# Nanobody mutations against Elemovirus phosphoribosyl-ATP pyrophosphohydrolase

The target is phosphoribosyl-ATP pyrophosphohydrolase from Elemovirus, possibly just one domain of it: MEINKAIEMVSQFMIACDQEVKVRPSNVEDKTASLRYNLMSEENREYFVACLQDNKVEILDALIDMAYVLFGTVAAHGMTEEFIKGFTLVHENNMTKVQDDGKVLKNPDGKILKPIGYTSVNLNALL

The starting nanobody, numbered sequentially rather than by an antibody scheme: QVQLVETGGGLVQAGGSLRLSCVASGGTSNILAIGWFRQAPGKERDFVAGIVFEGDSLYYQDSVKGRFTISRDNAKNTVYLQMNSLKPEDTAVYYCKALAKLSPRSPLIRAVWGRGTLVTVSS

Structure prediction before any mutation:
């Protein structure tokens, strides 16, 4: 399944629920921003609880729900095309952190470090 | 490193009560949640009850709702499992599990297990 089709499925459900869906990159009403924040927070918490419980079915359910809510938030902001293009750019940029030996540099806490010459993705160019 | 020790197991008659303790040490401020699991002989280890420290949200397996109560005492770094109305099918080794950050600023979380305490419920 293509990501754009998944976001379209979520948008159809959101429209049926009378939820805000934009057609171009936009800020949203405070009510919408609050809803999307609360939905994402709830699914993130449910994933954590599923991991506490070692419950594979609940883990899968939480992961699906997280993706569904994330795609709905992309649709709410009207950013479907920008999200898809941006994902590829971010992935390609993340791969520049991979050294010639196929490994990434990490600090003692396991955080991935930026190599010399690393540059961030300019997402503003997509908008 | 976070370490967990379970205590309070033992032999009890059906209908009786026991209180299990999960005592945490070593970086206890990094702990985000603690859960109790149990494993009967020949069975998989199953979730029993848990607490997520942010908001003190409690979770119970359906078979123990109304009989078991999870609670914590932050001053003692201890999570309790109060088990009432015990049945022979509650017989198992009980384990506590923590989800904890590797360090106060780390984005990484890991599971830490205790070694278990045996609960035997006789008919």
């Amino acid at each position: 399944m293509e990501i754009n089709k998944a976001i379209e499925m979520v948008s159809q459900f959101m429209i049926a629920c009378d939820q805000e869906v934009k057609v171009r990159p936009s800020n949203v009403e405070d009510k919408t921003a609050s809803l999307r924040y609360n939905l994402m927070s709830e699914e993130n918490r449910e994933y954590f609880v599923a991991c506490l419980q070692d419950n594979k079915v609940e883990i899968l359910d939480a992961l699906i729900d997280m993706a569904y809510v994330l795609f709905g938030t992309v649709a709410a902001h009207g950013m479907t095309e920008e999200f898809i293009k941006g994902f590829t750019l971010v992935h390609e940029n993340n791969m520049t952190k991979v050294q010639d030996d196929g490994k990434v540099l990490k600090n003692p806490d396991g955080k991935i470090l930026k190599p010399i010459g690393y540059t961030s993705v300019n997402l503003n160019a997509l908008l | 490193q976070v370490q967990l020790v379970e205590t309070g197991g033992g032999l009890v008659q059906a209908g009786g009560s026991l209180r299990l303790s999960c005592v945490a040490s070593g970086g206890t401020s990094n702990i985000l949640a603690i859960g109790w699991f149990r494993q009967a002989p020949g069975k998989e280890r199953d979730f029993v009850a848990g607490i997520v420290f942010e908001g003190d949200s409690l979770y119970y397996q359906d078979s123990v709702k109304g009989r078991f109560t999870i609670s914590r005492d932050n001053a003692k770094n201890t999570v309790y499992l109060q088990m009432n109305s015990l049945k022979p099918e509650d017989t198992a080794v009980y384990y506590c599990k923590a989800l904890a950050k590797l360090s106060p600023r780390s984005p990484l979380i890991r599971a830490v297990w205790g070694r278990g305490t045996l609960v035997t419920v006789s008919s």

All structures and changes in binding described here are computed predictions, with no measurement to confirm them.

## CDR1, CDR2 and the target helix

Trial 1 makes G35->A in the binder's CDR1, where glycine only grazes L52 on a target helix. The mutation is expected to help. Alanine now packs against that leucine, and its methyl group probably fills a small gap beside the hydrophobic side chain. This variant becomes the parent, the best design so far and the one that new variants are built on and compared with.

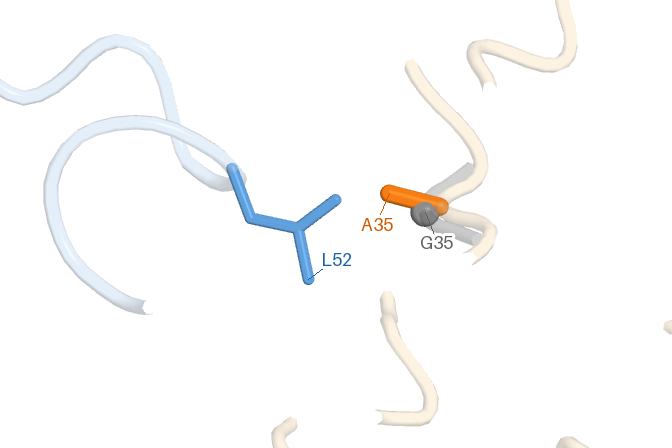
G35->A beside target L52, with the old residue in gray, the new one in orange and the target in blue. The close-ups each come from a single predicted structure, whose polar contacts are dashed; the discussion ignores those that don't recur across predictions.

Trial 2 combines Y59->F/L99->V/S106->D. In the parent, Y59 of CDR2 rests on target V49, while in CDR3, L99 covers target F48 and L52 and S106 touches target D109. The result is a large predicted loss, and the mutations are dropped. The model cannot place this variant confidently, so there are no new contacts to read. Valine may fall short of the helix, and aspartate could repel D109, but neither effect is isolated.

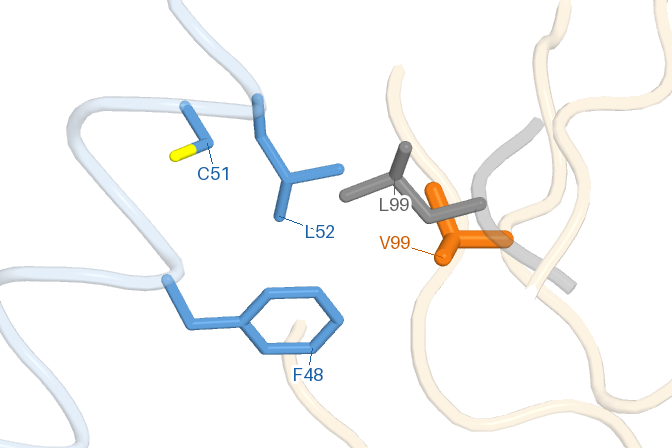
L99->V with target F48, C51 and L52.

Trial 3 tries A35->S/G50->L/Y59->T. Binder A35 packs on target L52, G50 just brushes the same leucine, and Y59 contacts target V49. This variant is expected to be a much weaker binder than the parent, and its pose is uncertain. A glycine so near the target may leave no room for leucine, while threonine gives up the broad ring surface that lay against V49.

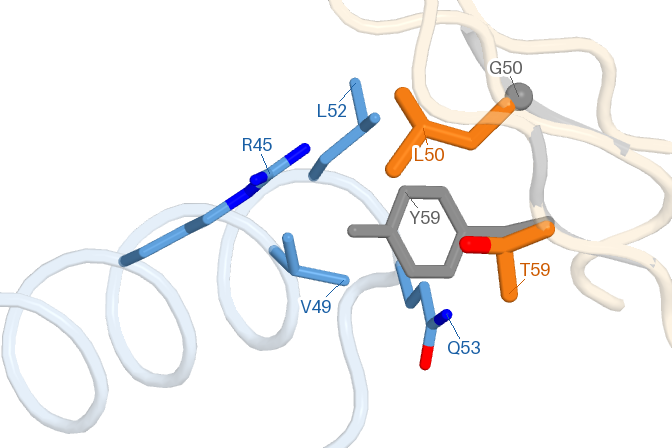
Y59->T and G50->L overlaid on the parent's pose, with target R45, V49, L52 and Q53.

In trial 4, A35->R/V52->L replaces the binder's alanine against target L52 and its valine against target F48. The pair is predicted to destabilize the complex severely, and no reliable arrangement emerges. Arginine is the more obvious suspect, since it puts a long, charged side chain where a methyl group met a leucine. The larger residue at binder position 52 could add to the crowding.

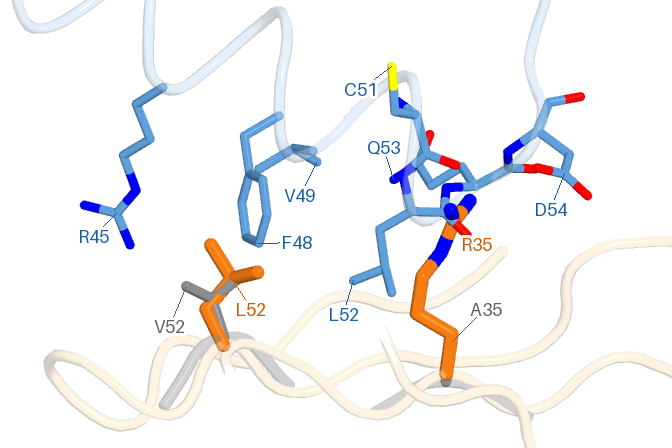
V52->L and A35->R superimposed on the parent's pose, with target R45, F48, V49, C51, L52, Q53 and D54.

Trial 5 is L32->A/A35->V/E54->S. The binder's L32 leans on target F48, A35 meets target L52, and E54 makes only marginal contact with target R45. Together the mutations are expected to hurt badly, so the parent stays. Without a trustworthy pose, I can only suggest that alanine uncovers part of F48 while branched valine overfills the space beside L52.

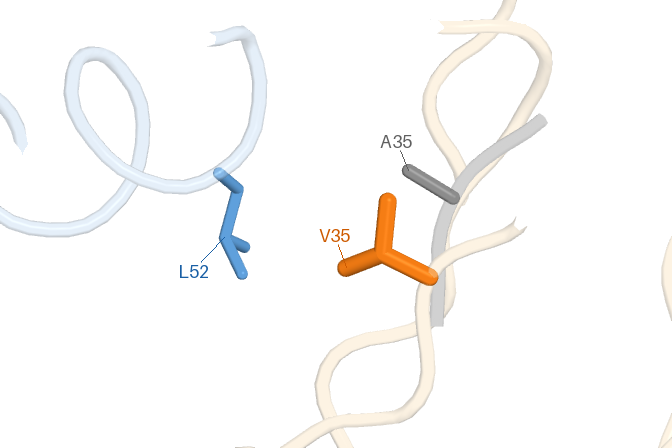
A35->V next to target L52.

## CDR3, the target's D109 loop and nearby helix contacts

Trial 6 makes the single mutation S106->N, at the binder serine that touches D109 in a target loop. Predicted binding is essentially unchanged, and the parent keeps its serine. Asparagine makes no consistent contact with the target, which suggests that the serine's contact is worth little in this parent.

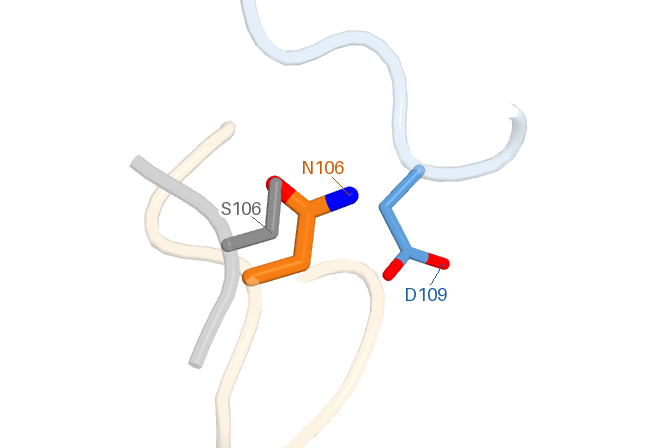
S106->N near target D109.

Trial 7 pairs L99->F/L108->V in CDR3. Binder L99 packs against target F48 and L52, whereas L108 lightly touches target D109 and G110. A large loss is predicted, with no dependable binding mode. Phenylalanine keeps position 99 hydrophobic, but its rigid, flat ring may not fit where leucine does. This trial alone cannot separate the two mutations.

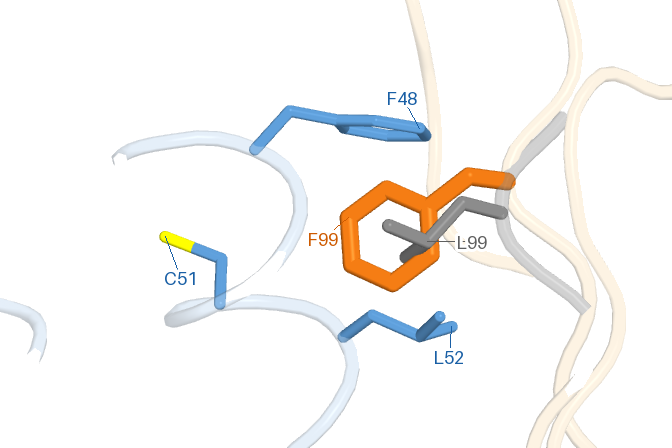
L99->F with target F48, C51 and L52.

Trial 8, L32->V/V52->S/L99->I, changes three binder residues that all contact target F48, with L99 also reaching target L52. The variant is expected to bind far more weakly, and the model does not settle on a pose. Shortening one side chain, making another polar and moving the branch point of the third plausibly loosens the whole enclosure around F48. Substitutions that look modest can add up when they share a partner.

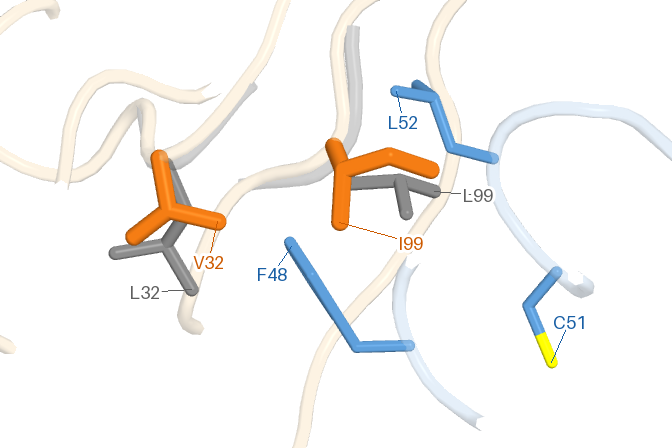
L99->I and L32->V laid onto the parent's pose, with target F48, C51 and L52.

Trial 9 tests A35->P alone, again at the binder's contact with target L52. It is predicted to destabilize the complex greatly and is not kept. No convincing pose remains, and here one residue is responsible. Proline restricts the backbone and removes its amide hydrogen, so it may distort the strand that presents this position to the target.

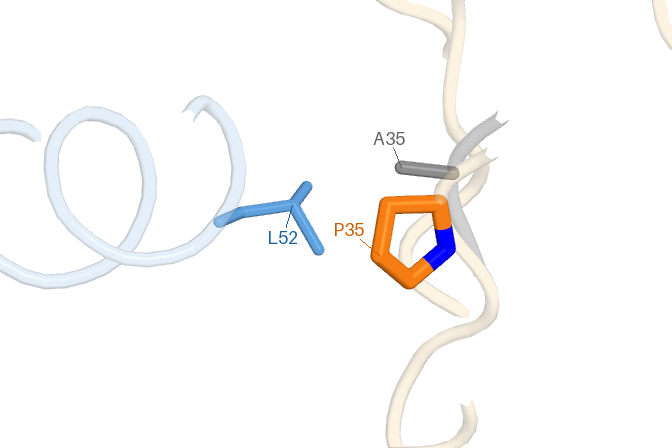
A35->P beside target L52.

Trial 10 introduces L32->W/S106->Y, replacing a binder leucine on target F48 and the serine on target D109. This is expected to hurt, though less drastically than the earlier losses, and the parent is retained. The placement is again unreliable. Either aromatic side chain could be too bulky for its site.

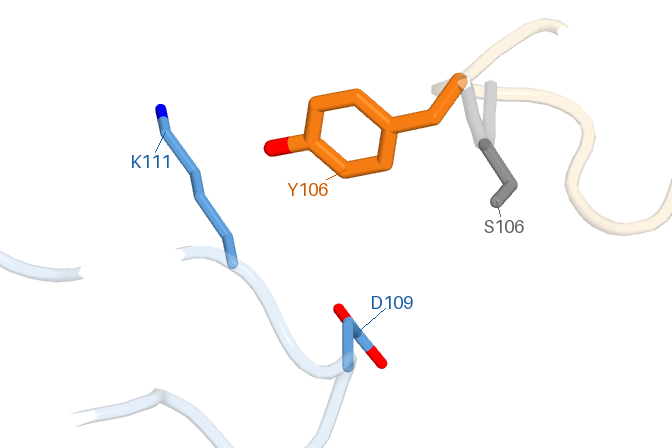
S106->Y with target D109 and K111.

Trial 11 makes G55->W/S103->R/I109->W. In the binder, G55 of CDR2 has no lasting target contact, S103 hydrogen-bonds to target D109, and I109 only skims target F48. The combination is predicted to stabilize the complex and becomes the new parent.

W55 now packs on target R45 and F48, W109 packs on target F48 and C51, and R103 forms a salt bridge with target D109. A hydrogen bond from binder S57 to target R45 is lost. The tryptophans probably cover helix surface that was left open, while arginine complements the loop's negative charge. How the benefit divides among the three cannot be read from this trial.

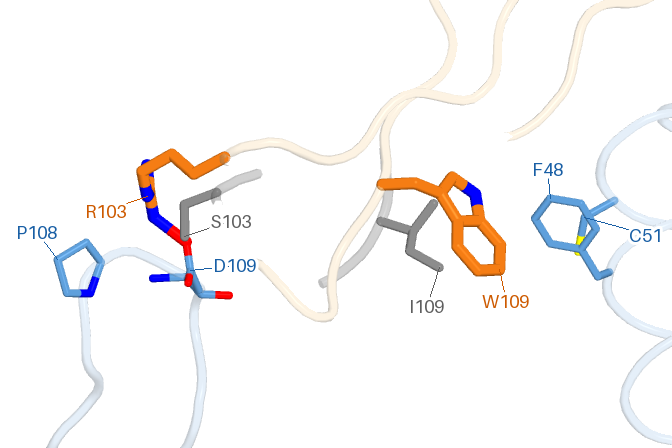
S103->R and I109->W with target F48, C51, P108 and D109.

## Residues around target F48 and D109

Trial 12 applies A35->Y/Y59->I/W109->L to this parent. The old residues all lie on the target helix: A35 on L52, Y59 on V49, and W109 on F48 and C51. The outcome is a steep predicted loss, with no credible pose. Tyrosine is probably too large for position 35, and the other two mutations trade broad aromatic surfaces for smaller aliphatic ones.

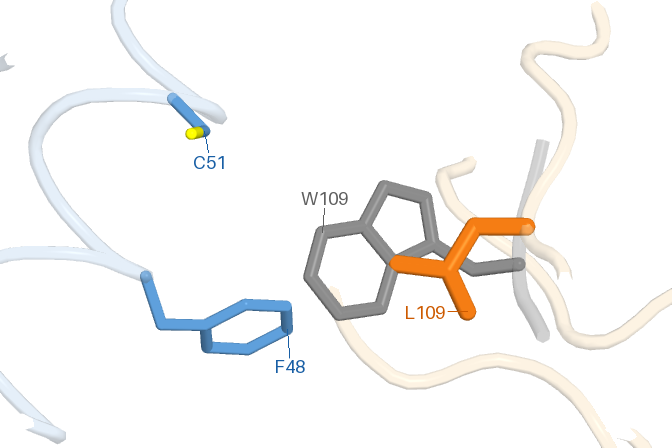
W109->L with target F48 and C51.

Trial 13 is A35->I/W55->E/R103->W. Binder A35 contacts target L52, W55 lies against target R45 and F48, and R103 pairs with target D109. These mutations are expected to hurt a great deal, and the model is unsure where the nanobody sits. Glutamate might in principle pair with R45, but it cannot replace a ring against F48. Losing the charge at 103 and crowding position 35 are equally plausible causes.

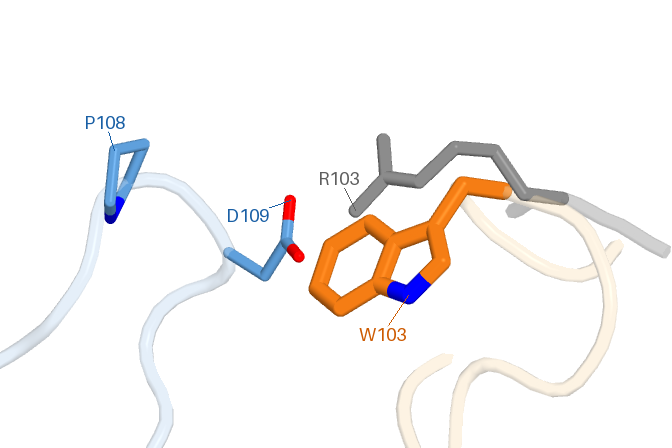
R103->W with target P108 and D109.

With L32->F/Y59->R/R103->L, trial 14 alters the binder's packing on target F48 and V49 and its salt bridge to target D109. A much weaker binder is expected, so the parent is unchanged. The pose is too uncertain to interpret. Leucine cannot form a salt bridge, and arginine is likely a poor partner for the nonpolar V49, but the blame could be shared by all three mutations.

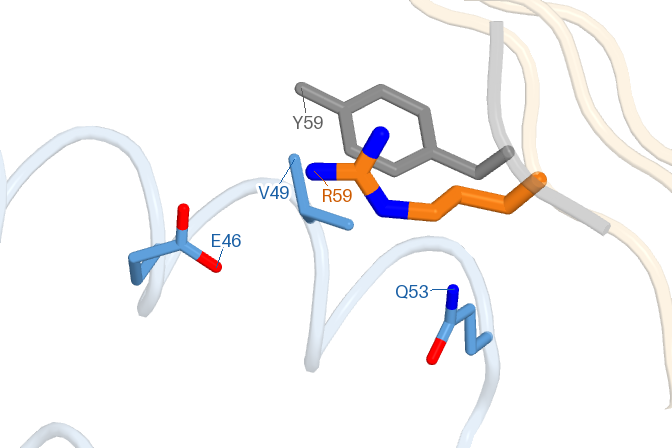
Y59->R with target E46, V49 and Q53.

Trial 15 makes I51->F/L102->P/P107->I. Binder I51 and L102 have no persistent target contacts, while P107 rests against target D109. This gives a predicted gain, and all three mutations go into the new parent.

I107 still packs on D109 and now also hydrogen-bonds to it through the backbone, and binder S106 gains a hydrogen bond to the same aspartate. Replacing proline frees a backbone NH, a likely source of the new bond at 107. F51 and P102 still make no steady contact, although they could contribute by shaping the loops.

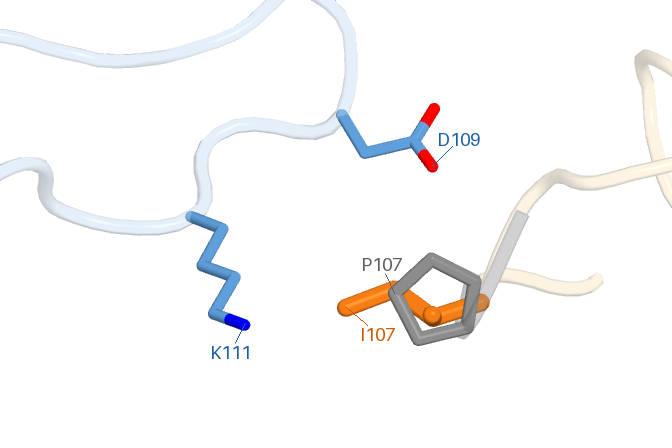
P107->I with target D109 and K111.

## CDR3 between helix and loop

Trial 16 makes W109->I alone, restoring the starting residue where the binder's tryptophan packs on target F48 and C51. The reversion is predicted to destabilize the complex sharply, so tryptophan stays. Isoleucine hardly reaches F48 and no longer contacts C51, and the hydrogen bonds from binder S106 and I107 to target D109 both disappear. The tryptophan therefore seems to do two jobs in this parent: covering the helix and holding CDR3 in position against the target loop.

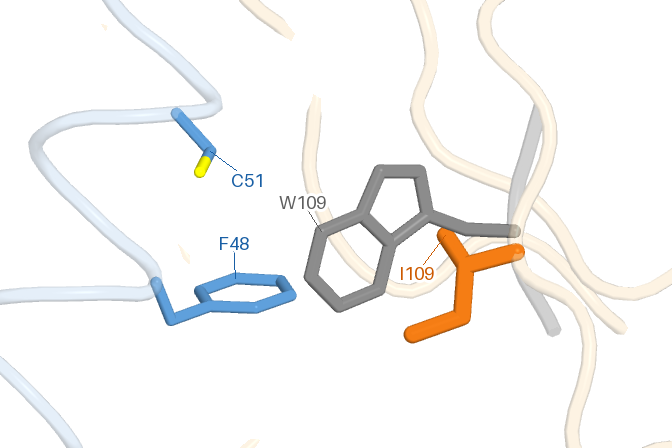
W109->I with target F48 and C51.

Trial 17 combines V52->M/K97->I/R103->Y. Binder V52 packs on target F48, and R103 pairs with target D109. Binder K97 hydrogen-bonds to the backbone of target C51 and L52 and forms a salt bridge with target D54. The predicted loss is large, and the variant has no well-defined pose. Lysine's positive charge suits the backbone carbonyls near the helix end and the neighboring aspartate, neither of which isoleucine can satisfy. Removing both salt bridges is a likely cause, though methionine may also fit poorly.

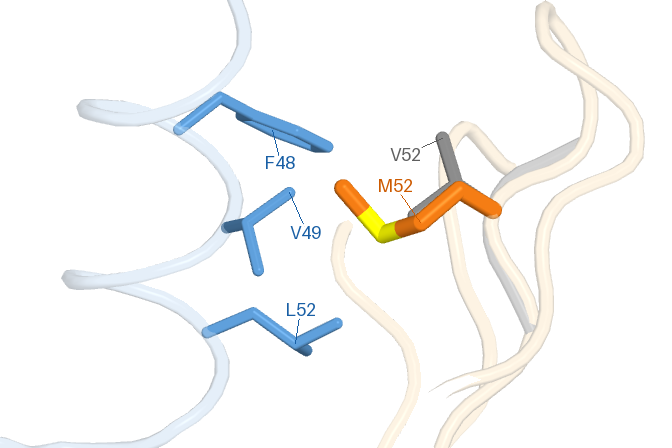
V52->M with target F48, V49 and L52.

Trial 18 makes R105->N/L108->V in CDR3. Binder R105 has no regular target contact, and L108 now packs on target D109. The pair is expected to help and is carried forward. V108 keeps that packing and N105 makes no steady contact, so the contacts do not explain the gain. Valine's acceptance here hints that L99->F was the problem in trial 7, although the parent has changed since then.

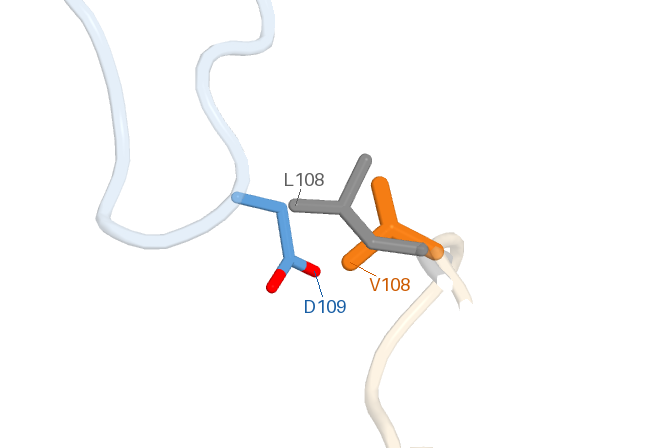
L108->V beside target D109.

## The resulting interface

The best design overall comes from trial 18 and carries G35->A/I51->F/G55->W/L102->P/S103->R/R105->N/P107->I/L108->V/I109->W. It is expected to be a much stronger binder than the starting nanobody, and its interface is modelled with confidence.

Its sequence is: QVQLVETGGGLVQAGGSLRLSCVASGGTSNILAIAWFRQAPGKERDFVAGFVFEWDSLYYQDSVKGRFTISRDNAKNTVYLQMNSLKPEDTAVYYCKALAKPRPNSIVWRAVWGRGTLVTVSS

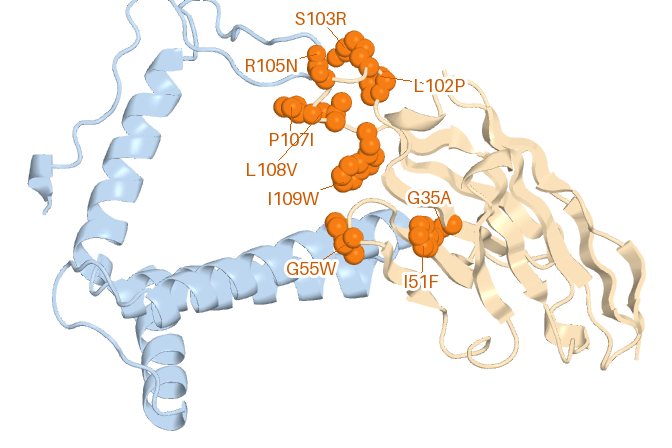
The whole final complex, with the target in pale blue, the binder in pale orange and the side chains that differ from the start as orange spheres.

On the target helix, the predictions favor a close hydrophobic fit around F48 and L52. Binder L32, A33, V52 and L99 form the core, with alanine at 35 against target L52. Tryptophans at binder positions 55 and 109 extend the coverage to target R45 and C51, and single mutations support A35 and W109 most directly. Binder Y59 lies on target V49, while framework F37 and F47 pack on target Q53, though those two were never varied.

The target's aspartates call for positive charges and hydrogen-bond partners. The favored arrangement has binder K97 at target D54 and the adjacent backbone, and R103 at target D109. That second aspartate also takes hydrogen bonds from binder S106 and the backbone of I107, with V108 packed alongside.

The predictions argue against proline at binder position 35 and against shrinking W109. With less certainty, because these changes came in combinations, they also disfavor anything larger than alanine at 35, bulk at 50, replacing L32, V52, Y59 or L99 even with similar residues, and giving up the positive charges at 97 and 103.